Recognition of TusB by an antibody Fv

The target is the protein TusB from Escherichia coli O157:H7. Its site spans helices, strands and loops, and mixes charged side chains with exposed backbone and nonpolar patches.

Target sequence: MLHTLHRSPWLTDFAALLRLLSEGDELLLLQDGVTAAVDGNRYLESLRNAPIKVYALNEDLIARGLTGQISNDIIPIDYTDFVRLTVKHSGQMAW

Starting Fv: VH: EVTLKESGPALVKPTQTLTLTCTFSGFSHSFSSIRVGWIRQPPGKALEWLANIFGNDVKQYNPSLKNRLTISKDTSKNQVVLTMTNMDPVDTATYYCARISQYFFVVWGQGTMVTVSS VL: DIQMTQSPSSLSASVGDRVTITCLASEDLFPSLAWYQQKPGKAPKLLIYAITLLQSGVPSRFSGSGSGTDYTLTISSLQPEDFATYYCQQSESLPLTFGGGTKVEIK

Folding the sequences together gives this model.
């Protein structure tokens, strides 16, 4: 399952997101959701404790001036990579 | 910067149990984010992944060795412990612990050489 | 298990040479491929993660590329400190697996 976070994590039921994450699922941060990638925030701690991979769309990071503040636990990706992630997973869930 | 150091016996007899400890020191952003893997390397040979442990206590083992491996953590001591039962001379290797980021090994300990010999 | 085949197993090169090392996977790895450098008697050091991303502190002469099952580490102009053994690693699926290594030696 590919999970996508489109909104800032404090505007989303983040606890529900964490409960639905299974091993092999991946999380992609998009739009305002990329704020969860900023180093030192409490939402990132919860993601670090799970055995999942987390990505952030680089274009959305650039648009918000966040590229220098990203945790090294988050992989920045471009639109081409985003398409590859959608093909890799049989289902998607937006948050 | 976080550093890691492996400790344990340099010599183990066949059939004995090996216990290795990985100790963290230095700066860390999160104490609940212990994310450590163990990797070994026989002399002159390639690297082999052994086990991972995550901050939520999820544990993953190389299936070829899973009946022999146990990984655990003690966050109060900044330590991760790997136990490997029924050691054999083919298990002679340098054993590394490393910090995991996205299943990549981003910071490695110096390694500890373990020789299994009668 | 995902098998990782590195080639060549060794090569000789001169300072200033362009060096290319190949890693073949038995399955599609996107984006879960890393490269490590290991010098004799030392622990491995992460160079490249997620196929193309340079680890902090790694010189820009190192680059990664590839897709599907074929991946490449390139050193654009070999330096004296680059003589080492290089390993690829996949993290697409468990067990995590490494290539057999490529030793880069002084010509």
């Amino acid at each position: 399952m590919l999970h996508t976070l489109h909104r800032s994590p404090w505007l989303t039921d983040f606890a529900a997101l964490l409960r639905l994450l299974s091993e092999g699922d991946e999380l992609l941060l998009l739009q305002d959701g990329v704020t969860a990638a900023v180093d030192g925030n409490r939402y990132l701690e919860s993601l670090r404790n799970a055995p999942i991979k987390v990505y952030a769309l680089n274009e959305d990071l650039i648009a918000r001036g966040l590229t220098g503040q990203i945790s090294n636990d988050i992989i920045p990706i471009d639109y081409t990579d985003f398409v590859r992630l959608t093909v890799k997973h049989s289902g998607q869930m937006a948050w | 910067e976080v550093t890691l150091k492996e400790s344990g016996p340099a010599l183990v007899k066949p059939t004995q149990t090996l216990t290795l400890t990985c100790t963290f020191s230095g700066f860390s952003h999160s104490f609940s984010s212990i994310r450590v893997g163990w990797i070994r390397q026989p002399p002159g040979k390639a690297l082999e992944w052994l086990a991972n442990i995550f901050g939520n206590d999820v544990k993953q083992y190389n299936p070829s060795l899973k009946n022999r491996l146990t990984i655990s953590k003690d966050t109060s001591k900044n330590q991760v412990v790997l136990t490997m039962t029924n050691m054999d001379p083919v298990d002679t290797a340098t054993y590394y612990c490393a910090r995991i980021s996205q299943y990549f090994f981003v910071v490695w300990g110096q390694g500890t050489m373990v020789t299994v010999s009668s | 298990d995902i098998q990782m085949t590195q080639s060549p197993s060794s090569l000789s090169a001169s300072v200033g040479d362009r060096v290319t090392i190949t890693c073949l996977a038995s399955e599609d790895l996107f984006p879960s491929l890393a490269w490590y450098q290991q010098k004799p008697g030392k622990a491995p050091k992460l160079l490249i993660y997620a196929i193309t991303l340079l680890q902090s502190g790694v010189p820009s002469r190192f680059s990664g590329s590839g897709s599907g099952t074929d991946y490449t580490l390139t050193i654009s102009s070999l330096q004296p400190e680059d003589f080492a053994t290089y390993y690829c690693q996949q993290s697409e699926s468990l067990p995590l697996t490494f290539g057999g290594g490529t030793k880069v030696e002084i010509k």

All structures and binding changes here come from computation, and none has been measured. Binder residues are marked HC (heavy chain) or LC (light chain), and unmarked residues belong to TusB. Numbering runs sequentially along each chain.

At the start, the HC loops meet Arg48, Asn49, Pro51, Val54 and Asp73, while the LC loops reach Tyr55 and a helix bearing Asp81, Arg84 and Lys88. Both chains touch Lys53 and Ile75. Each candidate is built on the running best and compared with it.

1. HC Ser33Gly with HC Gln60Glu leaves predicted binding about the same, and neither is kept. HC position 33 stays peripheral. HC Glu60 replaces a hydrogen bond to Glu23 with a meeting of like charges, a cost perhaps offset by a new bond from the HC Ser32 backbone to Asn49.

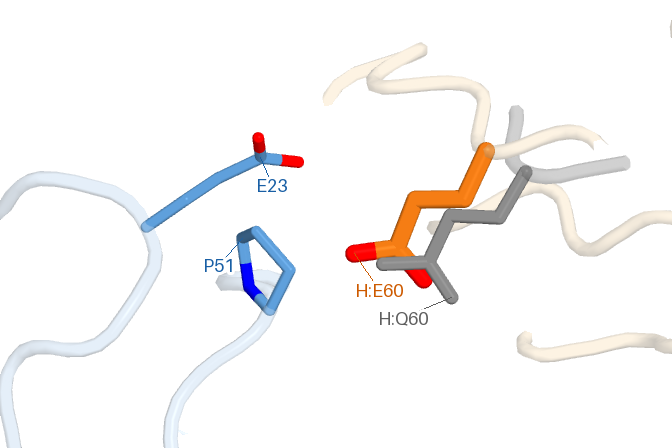
HC Gln60Glu, with the old side chain gray, the new one orange, and target Glu23 and Pro51 blue. Only one of the repeated predictions is pictured each time, with dashes for its possible hydrogen bonds; the discussion ignores those that don't recur across predictions.

2. HC Phe104Tyr has a neutral predicted effect and is set aside. Either ring only grazes Ile75, and the added hydroxyl finds no target partner. Salt bridges appear from LC Asp28 to Arg84 and LC Glu92 to Lys53, without evident benefit.

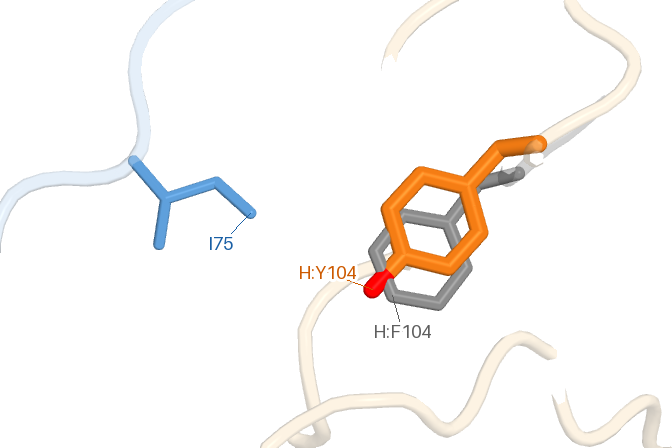
HC Phe104Tyr beside target Ile75.

3. HC Ser33Gln probably weakens binding, by the model, and is dropped. Serine only brushes Glu45, Arg48 and Asn49. The longer glutamine rests against Asn49, but HC Asn56 stops doing so, which may be a poor exchange.

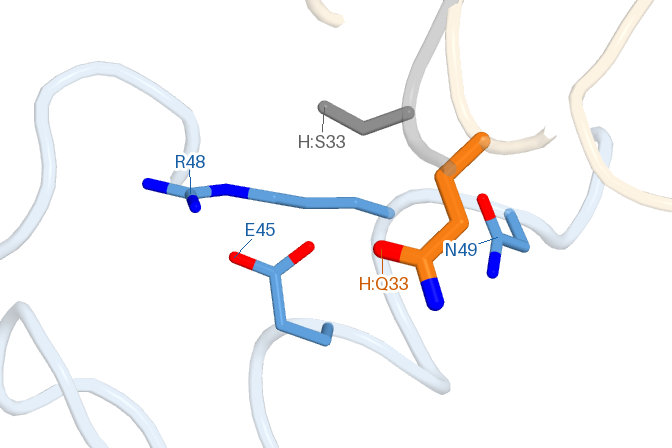
HC Ser33Gln with target Glu45, Arg48 and Asn49.

4. HC Gln102Met is predicted to weaken binding and is rejected. Methionine preserves the packing against Lys53, Val54, Asp73 and Ile75 but loses the hydrogen bonds to the backbone of Val54 and Asp73. Covering those polar groups without an amide to satisfy them is the likely cost.

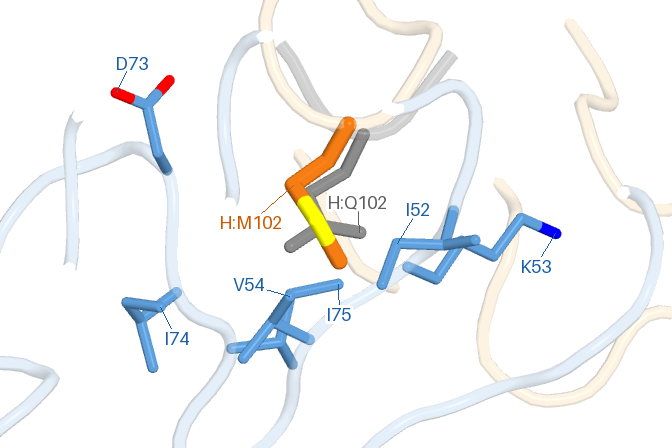
HC Gln102Met among target Lys53, Val54, Asp73 and Ile75.

5. HC Arg35Glu makes little predicted difference and is not retained. Arginine forms a salt bridge with Asp73 but lies against the positive Arg48. Glutamate gives up both the bridge and the repulsion and bonds to the Asn49 backbone, so gains and losses plausibly cancel.

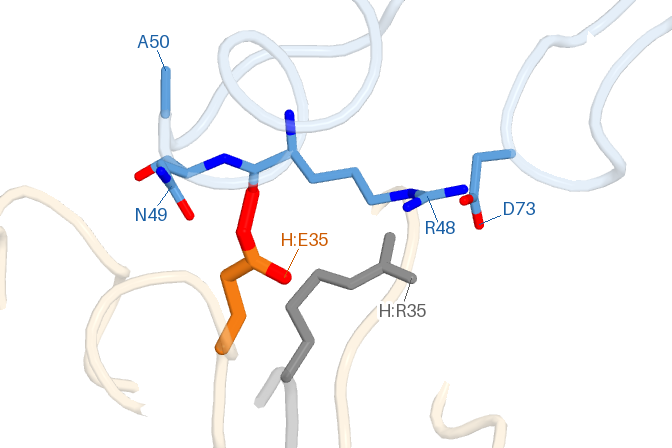
HC Arg35Glu with target Arg48, Asn49 and Asp73.

6. HC Asn56Gln, HC Val58Met and HC Gln102Asn together leave modelled binding essentially unchanged, so the starting Fv remains the running best. HC Gln56 loses hold of Asn49, while HC Met58 covers Pro51 as valine does. HC Asn102 packs less widely, but its shorter amide still reaches the backbone of Val54 and Asp73.

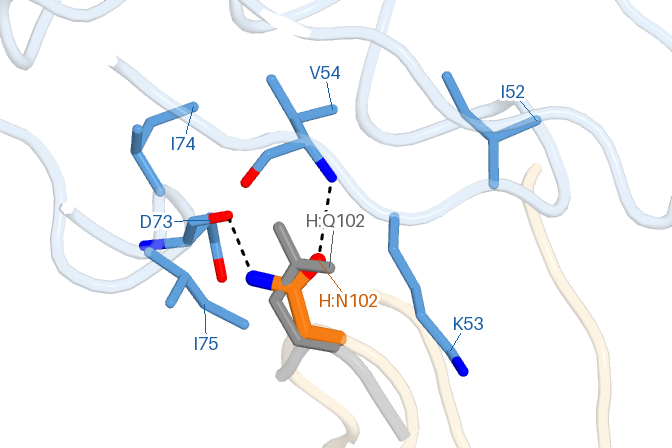
HC Gln102Asn among target Val54, Asp73 and Ile75.

7. LC Phe30Lys is predicted to strengthen binding and gives a new running best. The ring lies against Asp81 and Arg84, whereas lysine forms salt bridges with Asp78 and Asp81 and bonds to Arg84 through its backbone. LC Glu92 also pairs with Arg84. Complementing the acidic patch probably explains the gain.

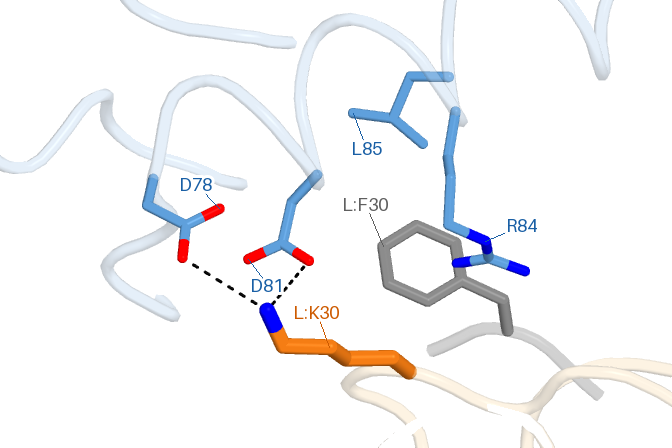
LC Phe30Lys with target Asp78, Asp81 and Arg84.

8. For HC Val58Thr, HC Gln102Asn and LC Ser91Gly, the predicted effect is positive, and all are carried forward. Each keeps its main contacts: HC Thr58 with Pro51, HC Asn102 with the Val54 and Asp73 backbone, and LC Gly91 with Lys53. Nearby, HC Phe54 reaches Ala50, HC Gly55 bonds to the Asn49 backbone and LC Glu92 pairs with Lys53. The loops may settle better, though no single mutation can be credited.

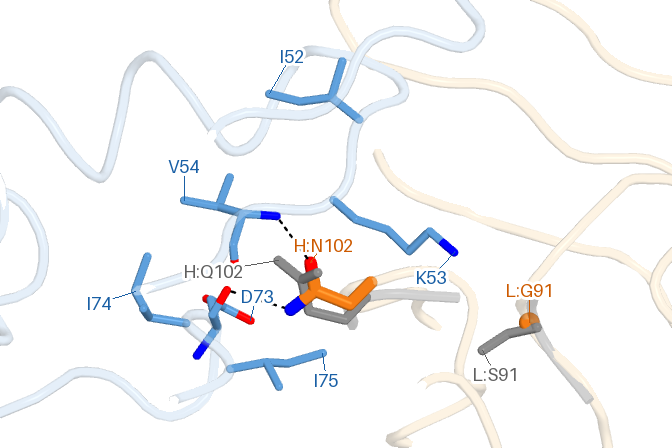
HC Gln102Asn and LC Ser91Gly with target Lys53, Val54 and Asp73.

9. With LC Asp28Gln, LC Lys30Thr and LC Ala50Met, the candidate is far less likely to bind, by the model, and is discarded. Salt bridges vanish from LC position 28 to Arg84 and from LC position 30 to Asp78 and Asp81. LC Met50 adds contact with Tyr55, which LC Pro31 loses. The loosened hold on the helix is a likely cause, but the mutations are not separated.

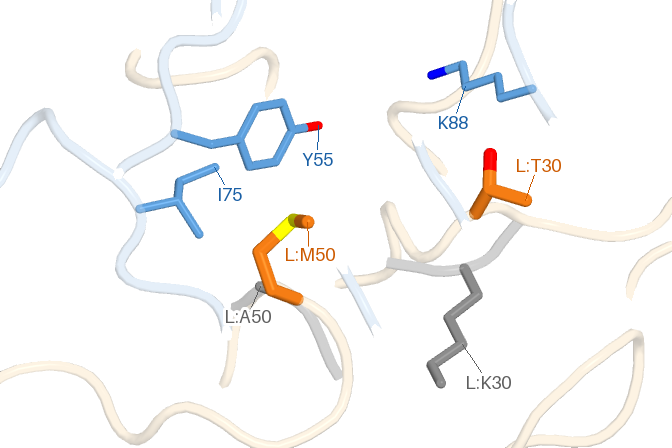
LC Lys30Thr and LC Ala50Met with target Tyr55, Ile75 and Lys88, the old binder superposed on the new pose.

10. HC Arg35Gln with LC Lys30Phe strengthens predicted binding, and both enter the running best. Neutral HC Gln35 bonds to the Arg48 backbone without repelling its side chain, and HC Arg99 takes over the bridge to Asp73. LC Phe30 trades lysine's salt bridges for packing across Asp81, Arg84 and Leu85 and a backbone bond to Lys88. Since the mutations arrive together, this does not show that phenylalanine outdoes lysine.

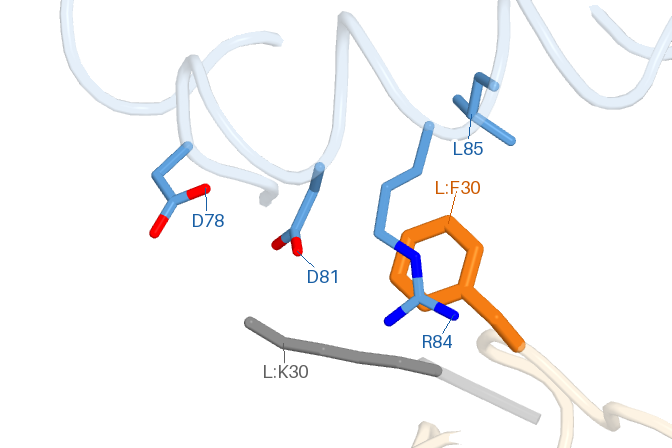
LC Lys30Phe with target Asp78, Asp81, Arg84 and Leu85.

11. LC Pro31Leu has a slightly positive predicted effect and is adopted. Proline touches Tyr55, whereas leucine leans on Asp81. Neighbouring LC Phe30 picks up Tyr55 and releases its bond to Lys88, suggesting a modestly better fit overall.

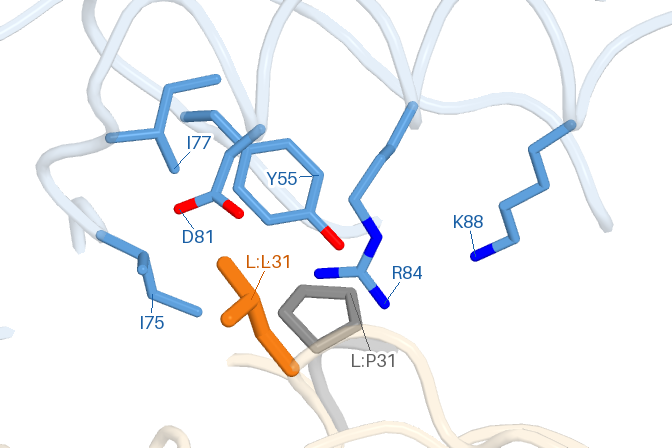
LC Pro31Leu with target Tyr55, Asp81 and Lys88.

12. HC Ser30Tyr brings no appreciable predicted change and is left out. Serine scarcely reaches Glu45, while tyrosine lies against Arg48. HC His29 loses its own hold on Arg48, so one contact seems simply to replace another.

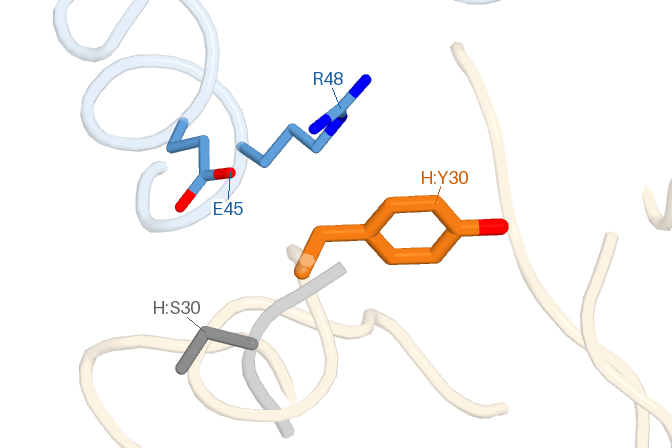
HC Ser30Tyr beside target Glu45 and Arg48.

13. HC Phe54Ile with LC Leu31Asn is predicted to weaken binding greatly, and the pair is rejected. HC Ile54 still covers Pro51. LC Asn31 exchanges packing against Asp81 for hydrogen bonds to Asp81 and the Pro76 backbone, and touches Ile77. Although HC His29 loses Arg48 and HC Gln35 loses Ala50, the contacts do not explain so large a decline.

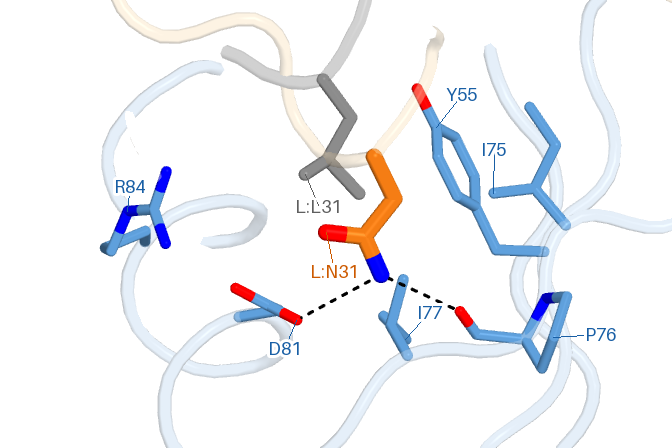
LC Leu31Asn with target Pro76, Ile77 and Asp81.

14. The reversion HC Asn102Gln is about neutral in the model, so asparagine stays. Both amides bond to the backbone of Val54 and Asp73 and lie against Lys53 and Ile75. Given the methionine result, the amide appears to matter more than the length of the side chain.

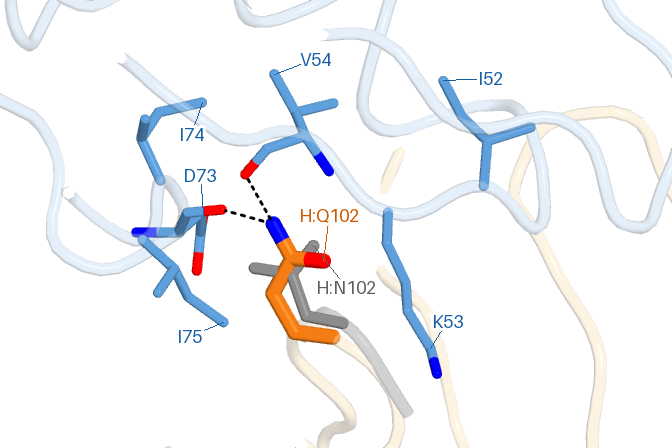
HC Asn102Gln among target Lys53, Val54, Asp73 and Ile75.

15. For HC His29Glu, LC Phe30Glu and LC Tyr49Gln, the predicted effect is negative, and none is kept. HC Glu29 touches Glu45 and Arg48 without histidine's hydrogen bond, and LC position 49 remains marginal. LC Glu30 meets Lys88 and bonds to Arg84 through its backbone, but forfeits the ring's broad packing, while LC Asp28 loses its bridge to Arg84. An acid may be unwelcome near Asp81, though its share is uncertain.

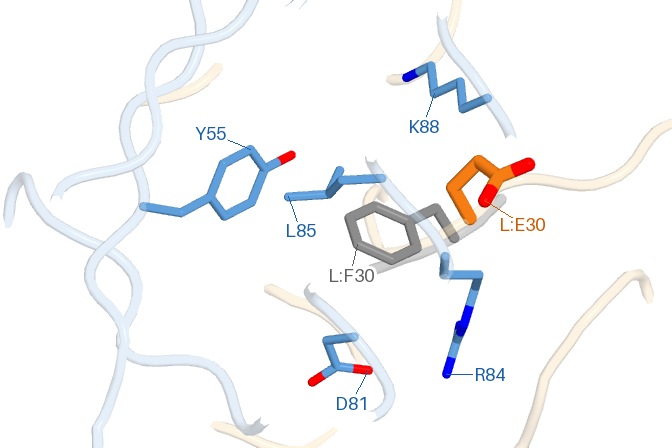
LC Phe30Glu with target Tyr55, Asp81, Arg84 and Lys88.

16. HC Ser33Glu leaves the candidate about as likely to bind, by the model, and is passed over. A hydrogen bond to Glu45 gives way to a salt bridge with Arg48, while HC His29 loses that arginine. The new charge pair apparently adds no more than it displaces.

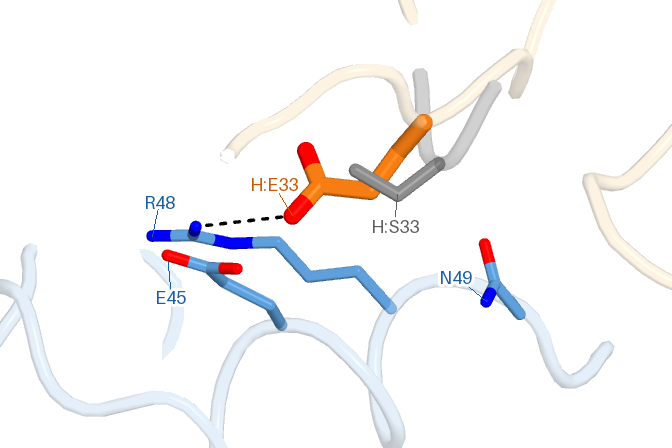
HC Ser33Glu with target Glu45, Arg48 and Asn49.

17. HC Phe54Ile alone has little predicted effect and is not taken up. Isoleucine keeps Pro51 and adds Asn49 and Ala50, while HC Gly55 and HC Asn56 lose backbone bonds to Asn49. This points to LC Leu31Asn, alone or in combination, as the liability in candidate 13, perhaps because its amide is costly to strip of water.

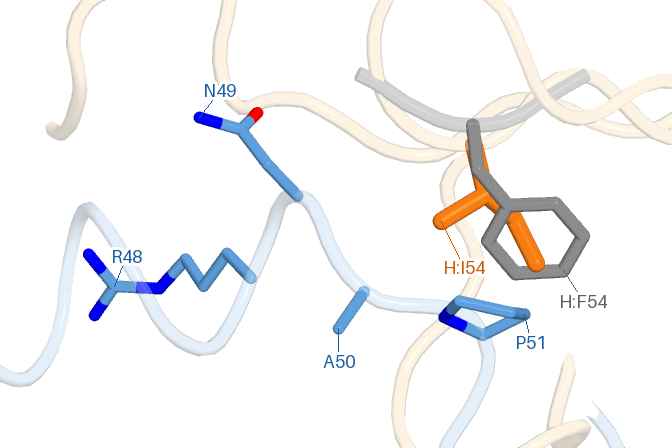
HC Phe54Ile with target Asn49, Ala50 and Pro51.

18. After HC Tyr103Asp, predicted binding is much the same, and tyrosine is retained. Tyrosine lies against Pro51 and Lys53 and bonds to the Pro51 backbone. Aspartate gives up Pro51 but forms a salt bridge with Lys53, seemingly an even trade.

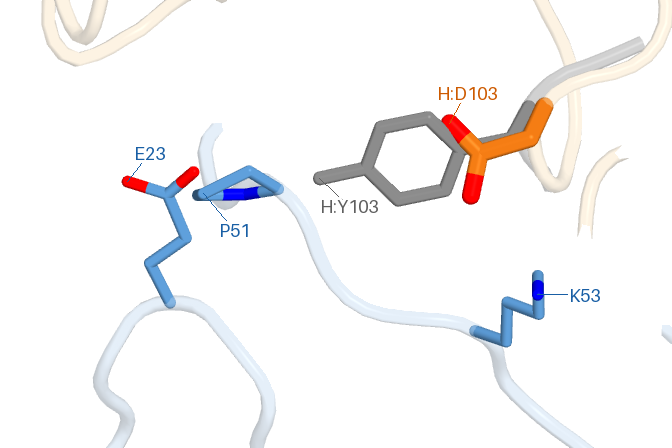
HC Tyr103Asp with target Glu23, Pro51 and Lys53.

19. HC Phe54Asn, LC Phe30Glu and LC Glu92Arg have a strongly negative predicted effect and are discarded. The model cannot place this Fv reliably, so its contacts are unknown. The mutations remove the rings covering Pro51 and the Asp81 helix, and put a positive charge where glutamate pairs with Lys53 and Lys88. Any of these could contribute.

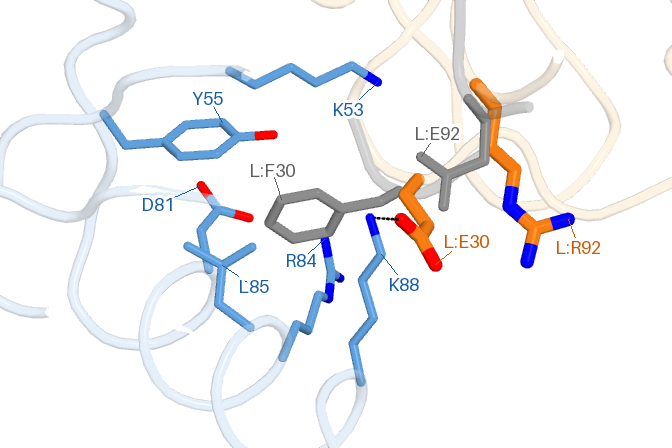
LC Phe30Glu and LC Glu92Arg with target Lys53, Asp81, Arg84 and Lys88.

The best design overall is candidate 11, which has a confidently modelled interface and is predicted to bind far better than the start. It carries HC Arg35Gln, HC Val58Thr, HC Gln102Asn, LC Pro31Leu and LC Ser91Gly, with LC position 30 returned to phenylalanine.

Final Fv: VH: EVTLKESGPALVKPTQTLTLTCTFSGFSHSFSSIQVGWIRQPPGKALEWLANIFGNDTKQYNPSLKNRLTISKDTSKNQVVLTMTNMDPVDTATYYCARISNYFFVVWGQGTMVTVSS VL: DIQMTQSPSSLSASVGDRVTITCLASEDLFLSLAWYQQKPGKAPKLLIYAITLLQSGVPSRFSGSGSGTDYTLTISSLQPEDFATYYCQQGESLPLTFGGGTKVEIK

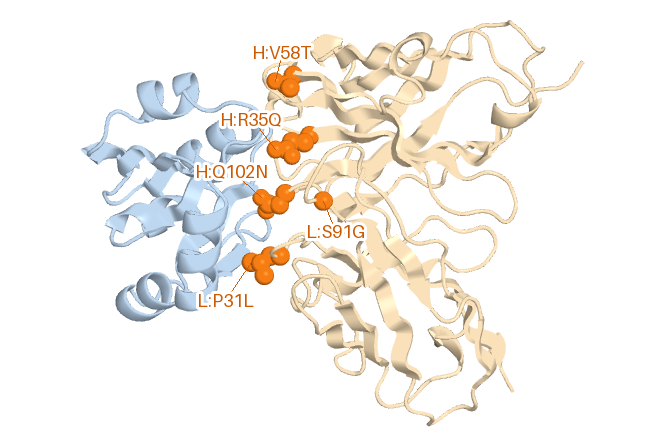
The final complex, with TusB pale blue, the Fv pale orange and side chains that differ from the start as orange spheres.

At the centre of the site, the predictions favor an amide at HC 102, either asparagine or glutamine, to bond with the backbone of Val54 and Asp73. They also favor an arrangement in which neutral HC Gln35 meets the Arg48 backbone while HC Arg99 pairs with Asp73. Around Pro51 and Lys53 there is latitude: HC 54 accepts phenylalanine or isoleucine, and HC 103 tyrosine or aspartate.

Along the Asp81 helix, the favored designs have lysine for charge pairing or phenylalanine for broad packing at LC 30, with a slight preference for leucine over proline at LC 31. They keep acids at LC 28 and LC 92 to meet Arg84, Lys53 and Lys88. Larger side chains at HC 30 and HC 33 bring no predicted gain. The predictions argue against methionine at HC 102 and, on the evidence of combined mutations only, against asparagine at LC 31, glutamate or threonine at LC 30, and removing either of those LC acids.